How do you grip a helical surface where greasy side chains lie right beside charged ones? A binder has to cover the leucines and methionine while offering the neighbouring arginine, lysines and glutamates something in exchange for the water they lose. That was the problem posed by this site on a transcriptional regulatory protein from Clostridium. Nobody measured binding here; every structure and outcome was a computer prediction.

The target sequence: MRERIRYMRAIYSLTQKEIGNALGCAKQYITNIEKNRVNATDEKLEEILLITVKLGEAKKHGNFDEIMQELINTRKEIIEKEK

The starting binder, a nanobody: QVKLEESGGGLVQAGGSLRLSCAASGSIGKIVLTGWFRQAPGKEREFVADIILSDGVTYYADSVKGRFTIYRDNYKNTVYLQMNSLKPEDTAVYYCNALAARRLKNYWGQGTQVTVSS

Predicted starting complex, target first:
């Protein structure tokens, strides 16, 4: 899964910073995930892959900024509702 | 709800060929990435090949490059894995995987057995 994330990011020409922005994490976390330097659940790895592919497809269709903002807003709403 | 159905597995002699099929049905939405994984007994599930359905870009594990070919038939919502020059170490249950990126959903098939005898 981690190698799949890495090569999908490369194929779609996405930066680790872009993926981190959508997830609400630092780019270094994405680096550590790809290099197997941190533990992550299968669910977290699937989330990262799905976000990578969603952003990559958005880039191909010319709506990257719109989709990025949507993902950021959803993440902010979830954080604001936490107790 | 998406269902993935693998078919085409079986028993084959080393050096032989098989073609696996992954047919998607149900509320298939916009599946954008389809791939194949395999799992031999007592081993972790291993990546085999991916195809990006929007542009046909493919990626292969080093262990299968030059022997396996992933391709699609958009009319049938089906992705194929052509496996040539099969080796005993290719013996595994092969799983289809599909990503519907709009819905952020990941789907797996039930698996199809491939057995390569020496």
């Amino acid at each position: 899964m981690r190698e799949r994330i890495r090569y999908m990011r490369a194929i779609y020409s996405l930066t680790q910073k872009e993926i981190g922005n959508a997830l609400g994490c630092a780019k270094q976390y994405i680096t550590n995930i790809e290099k197997n330097r941190v533990n992550a659940t299968d669910e977290k790895l699937e989330e990262i892959l799905l976000i990578t592919v969603k952003l990559g497809e958005a880039k191909k269709h010319g709506n990257f900024d719109e989709i990025m903002q949507e993902l950021i807003n959803t993440r902010k709403e979830i954080i604001e509702k936490e107790k | 709800q998406v269902k993935l159905e693998e078919s085409g597995g079986g028993l084959v002699q080393a050096g032989g060929s098989l073609r696996l099929s992954c047919a998607a049905s149900g509320s298939i939405g916009k599946i954008v990435l389809t791939g194949w994984f395999r799992q031999a007994p007592g081993k972790e599930r291993e990546f085999v090949a991916d195809i990006i359905l929007s542009d046909g870009v493919t990626y292969y594990a080093d262990s299968v490059k030059g022997r396996f070919t992933i391709y699609r038939d958009n009319y049938k919502n089906t992705v194929y894995l052509q496996m040539n020059s099969l080796k005993p170490e290719d013996t595994a249950v092969y799983y289809c995987n599909a990503l519907a990126a709009r819905r952020l959903k990941n789907y797996w098939g039930q698996g199809t057995q491939v057995t390569v005898s020496s």

Residues are numbered sequentially along each chain, without an antibody numbering scheme. A script chose the substitutions, and each step was built on the running best and compared with it.

## Step 1: Four positions across the loops

Once the binder had glutamate in place of Leu33, alanine in place of Asp55, asparagine in place of Tyr59 and isoleucine in place of Leu99, predicted affinity was far lower. The original residues had met the target's Met8, Lys60, Tyr7 and the Leu49/Leu50 pair, respectively. The variant had no reliable bound position, and no single substitution could be blamed.

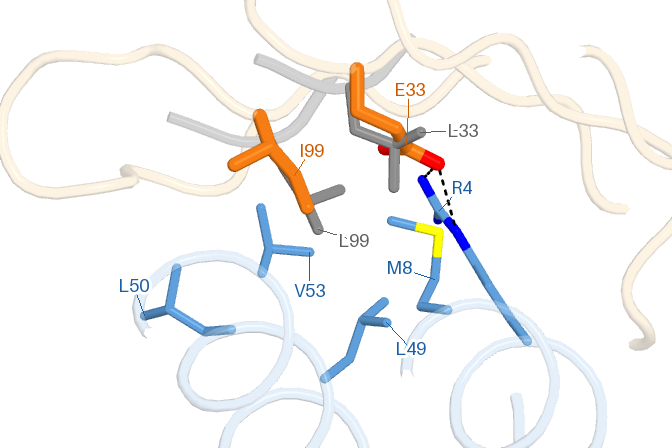
Isoleucine at 99 and glutamate at 33 near target Met8, Leu49 and Leu50, with old side chains gray, new ones orange and target residues blue. The close-ups each come from a single predicted structure, whose polar contacts are dashed; a bond that most other predictions lack is treated as absent in the text.

## Step 2: Position 99

Glutamine in place of Leu99 was expected to weaken the complex greatly. This CDR3 leucine had rested against the target's Leu49 and Leu50, and without it the model could not place the binder with confidence. A polar amide probably made a poor cover for that greasy patch.

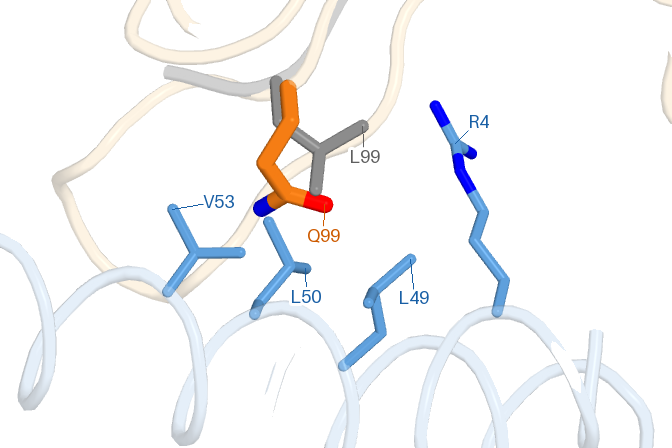
Glutamine at 99, laid onto the earlier pose, near target Leu49 and Leu50.

## Step 3: Position 97

The computed outcome of serine in place of Asn97 was a much less stable complex. The asparagine, in CDR3, had hydrogen-bonded to the target's Arg4. No dependable pose emerged, perhaps because serine was too short to keep that bond.

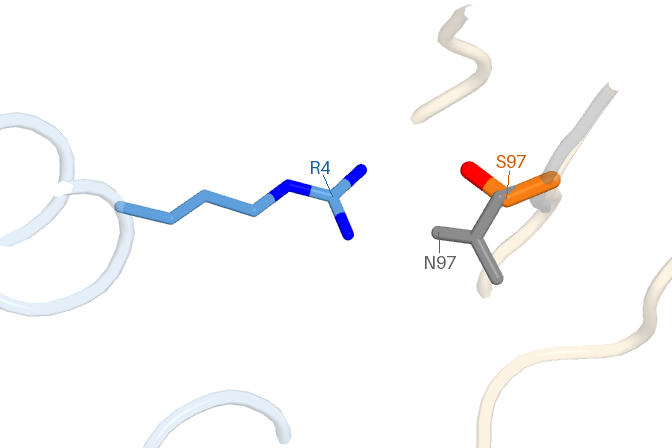
Serine at 97, laid onto the earlier pose, near target Arg4.

## Step 4: Position 106

For the variant with isoleucine in place of Asn106, predicted binding was far weaker than that of the running best. This CDR3 asparagine had hydrogen-bonded to the target's Glu46. Isoleucine's side chain has nothing to offer a carboxylate, which may explain why the docking became uncertain.

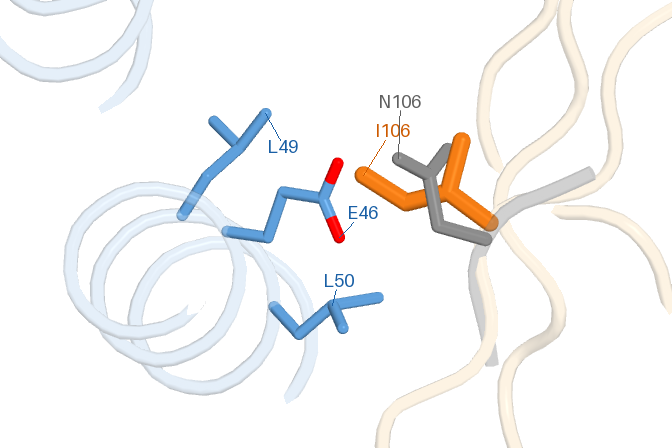
Isoleucine at 106, laid onto the earlier pose, near target Glu46.

## Step 5: Position 50

With valine in place of Asp50, modelled affinity fell sharply. This CDR2 aspartate had formed a salt bridge with the target's Arg4, hydrogen-bonded to Tyr7, and lain against Tyr7 and Met8. Valine could supply neither polar interaction, and no convincing pose remained.

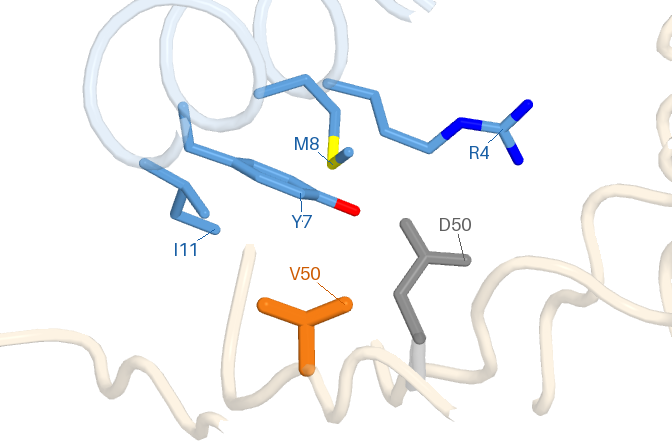
Valine at 50 near target Arg4, Tyr7 and Met8.

## Step 6: Position 54

Alanine in place of Ser54 was expected to weaken the complex severely. The CDR2 serine had hydrogen-bonded to the target's Glu57 and Lys60. Removing just its hydroxyl left the binding mode unresolved, suggesting that this polar link mattered.

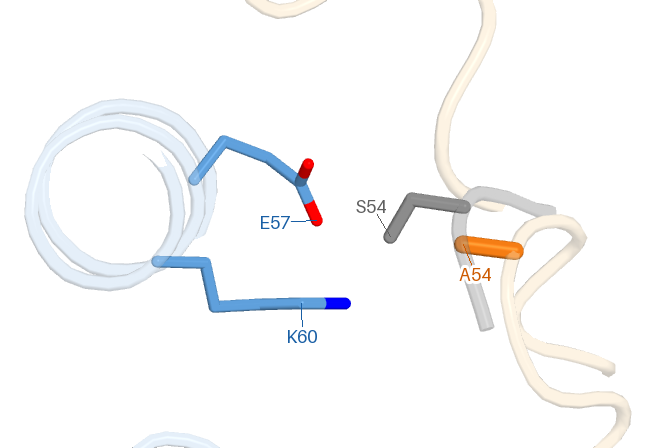
Alanine at 54 near target Glu57 and Lys60.

## Step 7: Position 59

The predicted outcome of phenylalanine in place of Tyr59 was a less stable complex. Both rings, at this CDR2 position, leaned on the target's Tyr7, so the contacts did not explain the loss. The missing hydroxyl was the only chemical difference.

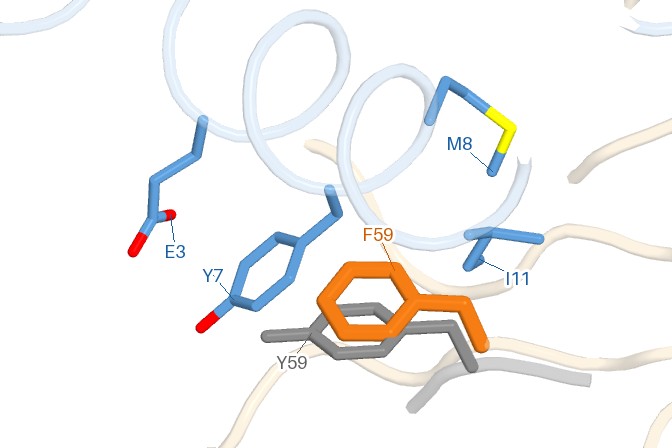
Phenylalanine at 59 near target Glu3 and Tyr7.

## Step 8: Position 50 again

Next came methionine in place of Asp50, and its computed binding was far weaker than that of the running best, with no trustworthy pose. Like valine, this flexible side chain lacked a carboxylate for the target's Arg4 and Tyr7. Hydrophobic bulk apparently could not stand in for it.

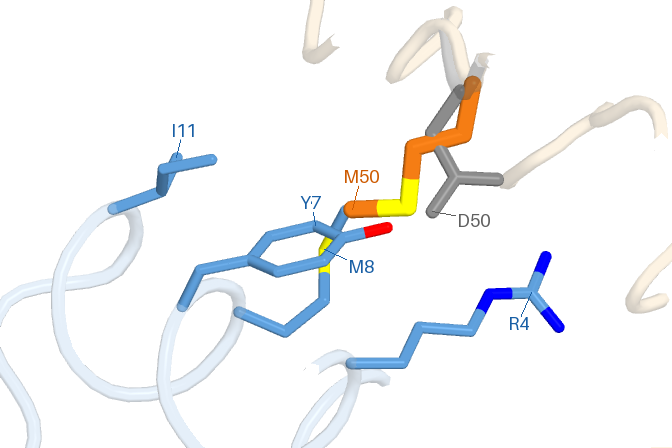
Methionine at 50, laid onto the earlier pose, near target Arg4 and Tyr7.

## Step 9: Positions 33, 35, 54 and 105

Once phenylalanine stood in place of Leu33, glutamine in place of Gly35, leucine in place of Ser54 and glutamine in place of Lys105, predicted affinity was much lower. Gly35 and Lys105 had only grazed the target, at Arg4 and Leu50. Losing the serine hydroxyl may have sufficed, as in step 6, but with four substitutions and no settled pose, the cause stayed open.

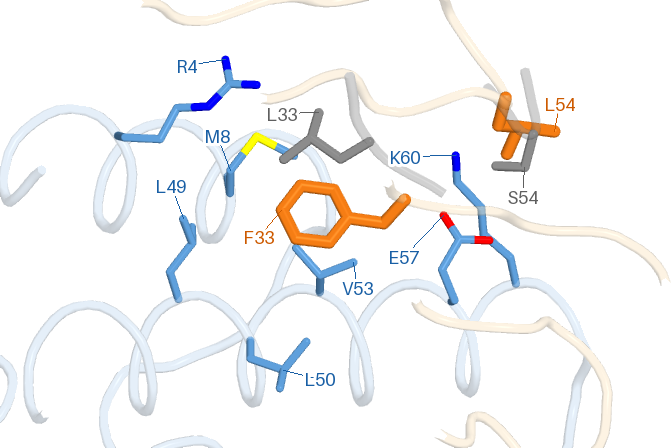
Phenylalanine at 33 and leucine at 54 near target Met8, Glu57 and Lys60.

## Step 10: Position 54 again

Lysine in place of Ser54 was expected to weaken the complex greatly. You might imagine it pairing with the target's Glu57, but it could also be repelled by the target's Lys60. The model gave no credible pose; evidently a positive charge alone did not replace the serine's hydrogen bonds.

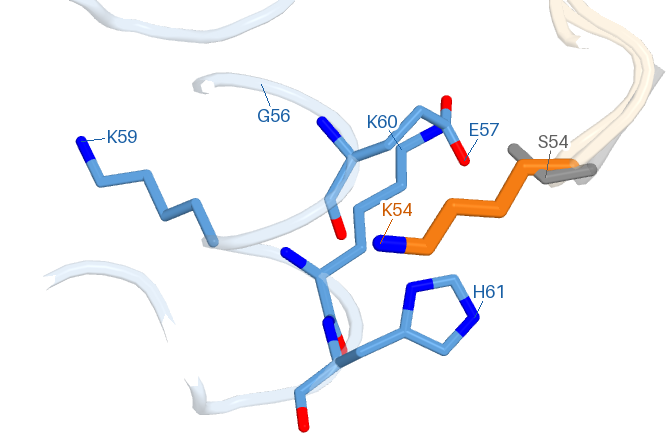
Lysine at 54, laid onto the earlier pose, near target Glu57 and Lys60.

## Step 11: Positions 32, 35, 57 and 59

Leucine in place of Val32, histidine in place of Gly35, isoleucine in place of Val57 and isoleucine in place of Tyr59 together gave a far less stable predicted complex. The binder's Val32 had touched target Val53 and Glu57, and its Val57 had touched target Ile11. Added bulk or the lost aromatic ring could have hurt, but the pose was too uncertain to say.

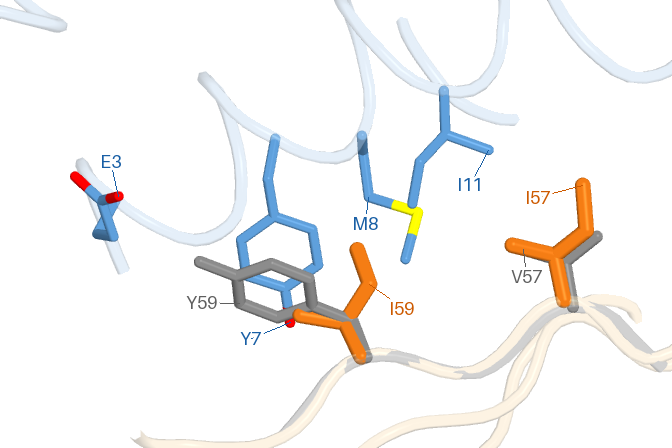
Isoleucines at 59 and 57, laid onto the earlier pose, near target Tyr7 and Ile11.

## Step 12: Position 101

For the variant with isoleucine in place of Ala101, predicted binding was stronger than that of the running best, and it took over that role. The CDR3 alanine had touched the target's Val53 and Lys54. Isoleucine kept both, reached Glu57 and gained a backbone hydrogen bond to Lys54. It probably filled spare room along the helix, where even charged residues offer hydrocarbon stems to lean on.

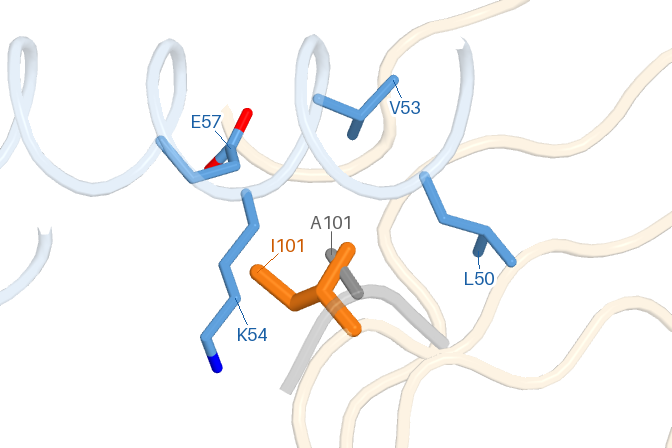
Isoleucine at 101 near target Val53, Lys54 and Glu57.

## Step 13: Position 32

Once alanine was in place of Val32, modelled affinity was higher, and this substitution was carried forward too. The CDR1 valine had been pressing on the target's Glu57, whereas alanine only brushed Glu57 and Val53. Less contact was thus favored, possibly because it eased crowding where Ile101 now met the same residues.

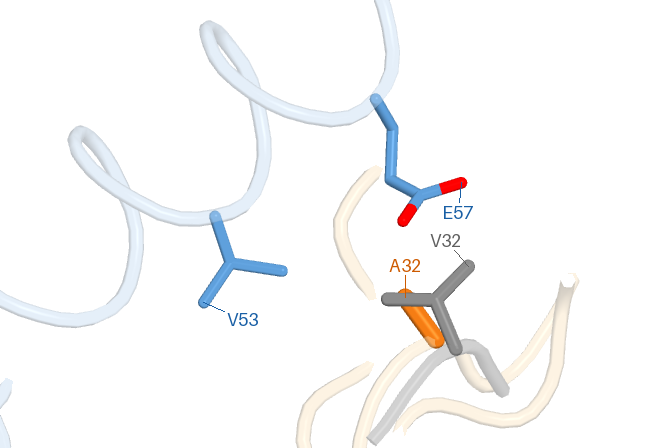
Alanine at 32 near target Val53 and Glu57.

## Step 14: Position 32 again

Tryptophan in place of Ala32 was expected to weaken the complex considerably. Yet its ring made fuller contact with the target's Val53 and Glu57, and the binder's Asp50 gained contact with target Tyr7. Those gains did not explain the result, though it fitted the idea that position 32 had little room.

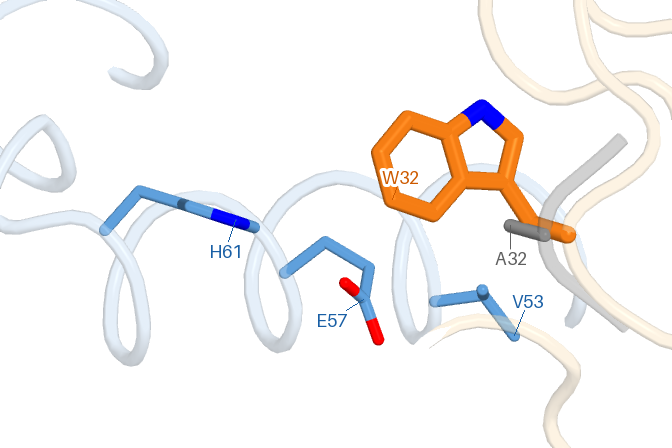
Tryptophan at 32 near target Val53 and Glu57.

## Step 15: Positions 32, 33, 35 and 99

The computed outcome of leucine in place of Ala32, with asparagine in place of each of Leu33, Gly35 and Leu99, was a much less stable complex without a well-defined pose. Position 32 grew, while amides replaced the leucines covering the target's Met8, Leu49 and Leu50. That echoed steps 14 and 2, although the effects could not be separated.

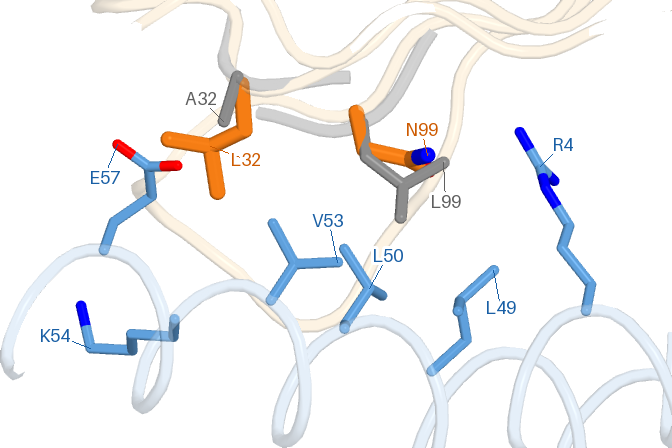
Asparagine at 99 and leucine at 32, laid onto the earlier pose, near target Leu49, Leu50 and Val53.

## Step 16: Positions 52, 54, 100 and 102

Here the binder had leucine in place of Ile52, tyrosine in place of Ser54, glycine in place of Ala100 and threonine in place of Arg102, and its predicted binding was weaker than that of the running best. Leucine still met the target's Met8 and Tyr12, and positions 100 and 102 stayed marginal. Tyrosine lay against target His61, giving up the serine's hydrogen bond to Glu57. Elsewhere, Ala32 settled onto target Glu57, but Asp50 lost touch with target Met8, and Leu104 with target Ile51. Any of these losses might have contributed.

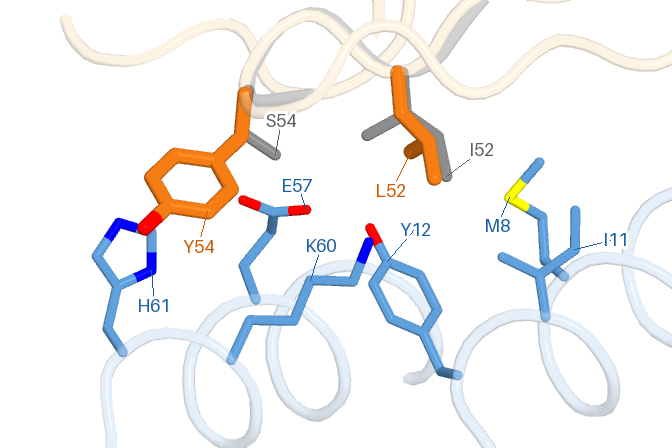
Leucine at 52 and tyrosine at 54 near target Met8, Tyr12 and His61.

## Step 17: Positions 34, 54, 100 and 102

With serine in place of Thr34, arginine in place of Ser54, aspartate in place of Ala100 and leucine in place of Arg102, predicted affinity rose, and all four joined the running best. Arginine turned the hydrogen bond to target Glu57 into a salt bridge and lay along Glu57 and Lys60. The other three made little or no contact. Meanwhile, the binder's Tyr59 gained a hydrogen bond to target Glu3, Ala32 moved against target Glu57, and Asp55 lost its salt bridge to target Lys60.

Arginine's broad, flat tip may have suited this spot better than lysine's amine. But it was never tried alone, and the background had changed since step 10, so the credit belonged to the group.

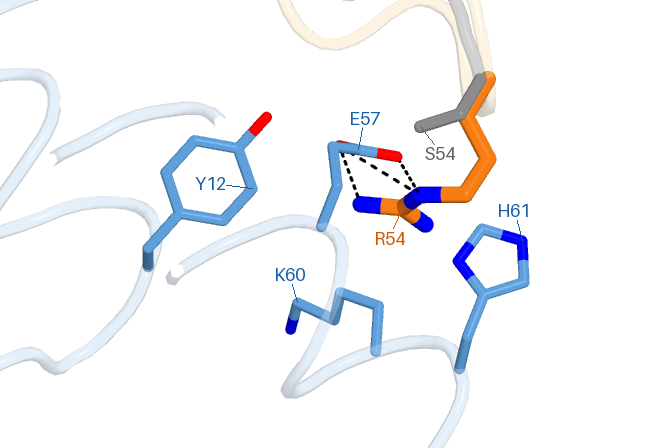
Arginine at 54 near target Glu57 and Lys60.

## Step 18: Revisiting position 50

Glutamate in place of Asp50 was expected to weaken the complex. It kept the salt bridge to the target's Arg4 but lost both the hydrogen bond and the close contact with Tyr7. The binder's Leu33, Phe47 and Ile52 also parted from target Val53, Tyr7 and Tyr12, respectively, while Tyr59 picked up target Ile11. The extra methylene seemingly shifted the fit, so length mattered as well as charge.

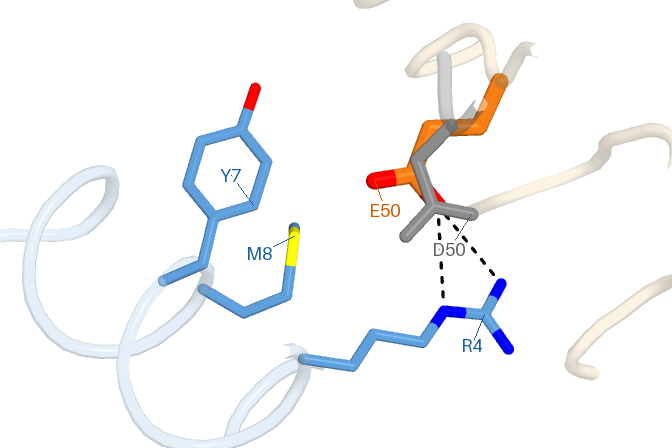
Glutamate at 50 near target Arg4 and Tyr7.

## Step 19: Positions 35, 99, 105 and 106

Tryptophan in place of Gly35, tyrosine in place of Leu99, methionine in place of Lys105 and tyrosine in place of Asn106 together gave a far less stable modelled complex. Large rings replaced residues beside the target's Arg4, Leu49, Leu50 and Glu46. Crowding was plausible, but with no reliable pose it remained a guess.

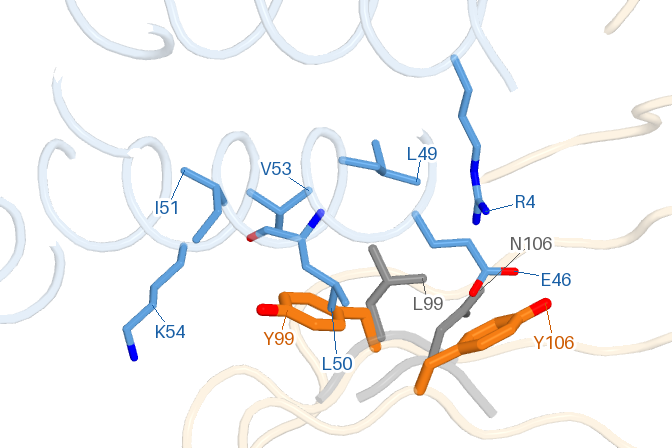
Tyrosines at 99 and 106, laid onto the earlier pose, near target Glu46, Leu49 and Leu50.

## What the target asked for

The best design overall came from step 17, carrying Ala32, Ser34, Arg54, Asp100, Ile101 and Leu102. Its predicted binding was far stronger than at the start, and its interface was modelled with confidence.

Its sequence: QVKLEESGGGLVQAGGSLRLSCAASGSIGKIALSGWFRQAPGKEREFVADIILRDGVTYYADSVKGRFTIYRDNYKNTVYLQMNSLKPEDTAVYYCNALDILRLKNYWGQGTQVTVSS

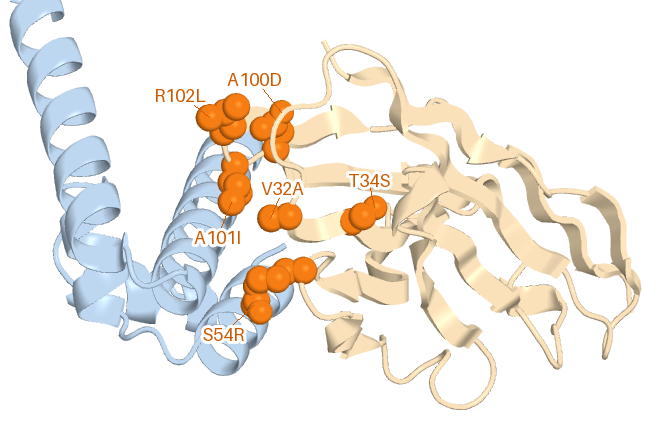
The final complex, with the target pale blue, the binder pale orange and side chains that differ from the start as orange spheres.

The predictions favored precisely sized polar partners: the binder's Asp50 for target Arg4 and Tyr7, Asn97 for Arg4, and Asn106 for Glu46. At binder position 59 they favored tyrosine, which could both lean on target Tyr7 and bond to Glu3. At position 54 they favored a partner for target Glu57, either serine or, with its accompanying substitutions, arginine.

Around those they favored hydrophobic cover: the binder's Leu99 on target Leu49 and Leu50, and Ile101 along target Val53, Lys54 and Glu57, with a small residue at position 32. Leu33, Ile52, Val57, Leu104 and the framework's Phe37 and Phe47 completed the binder's surface, though none was tested alone.

They disfavored removing or lengthening the carboxylate at binder position 50, a polar residue at 99, bulk at 32, and alanine or lysine at 54. Every enlargement of Gly35 also fared badly in the model, but always alongside other substitutions, so that warning remained tentative.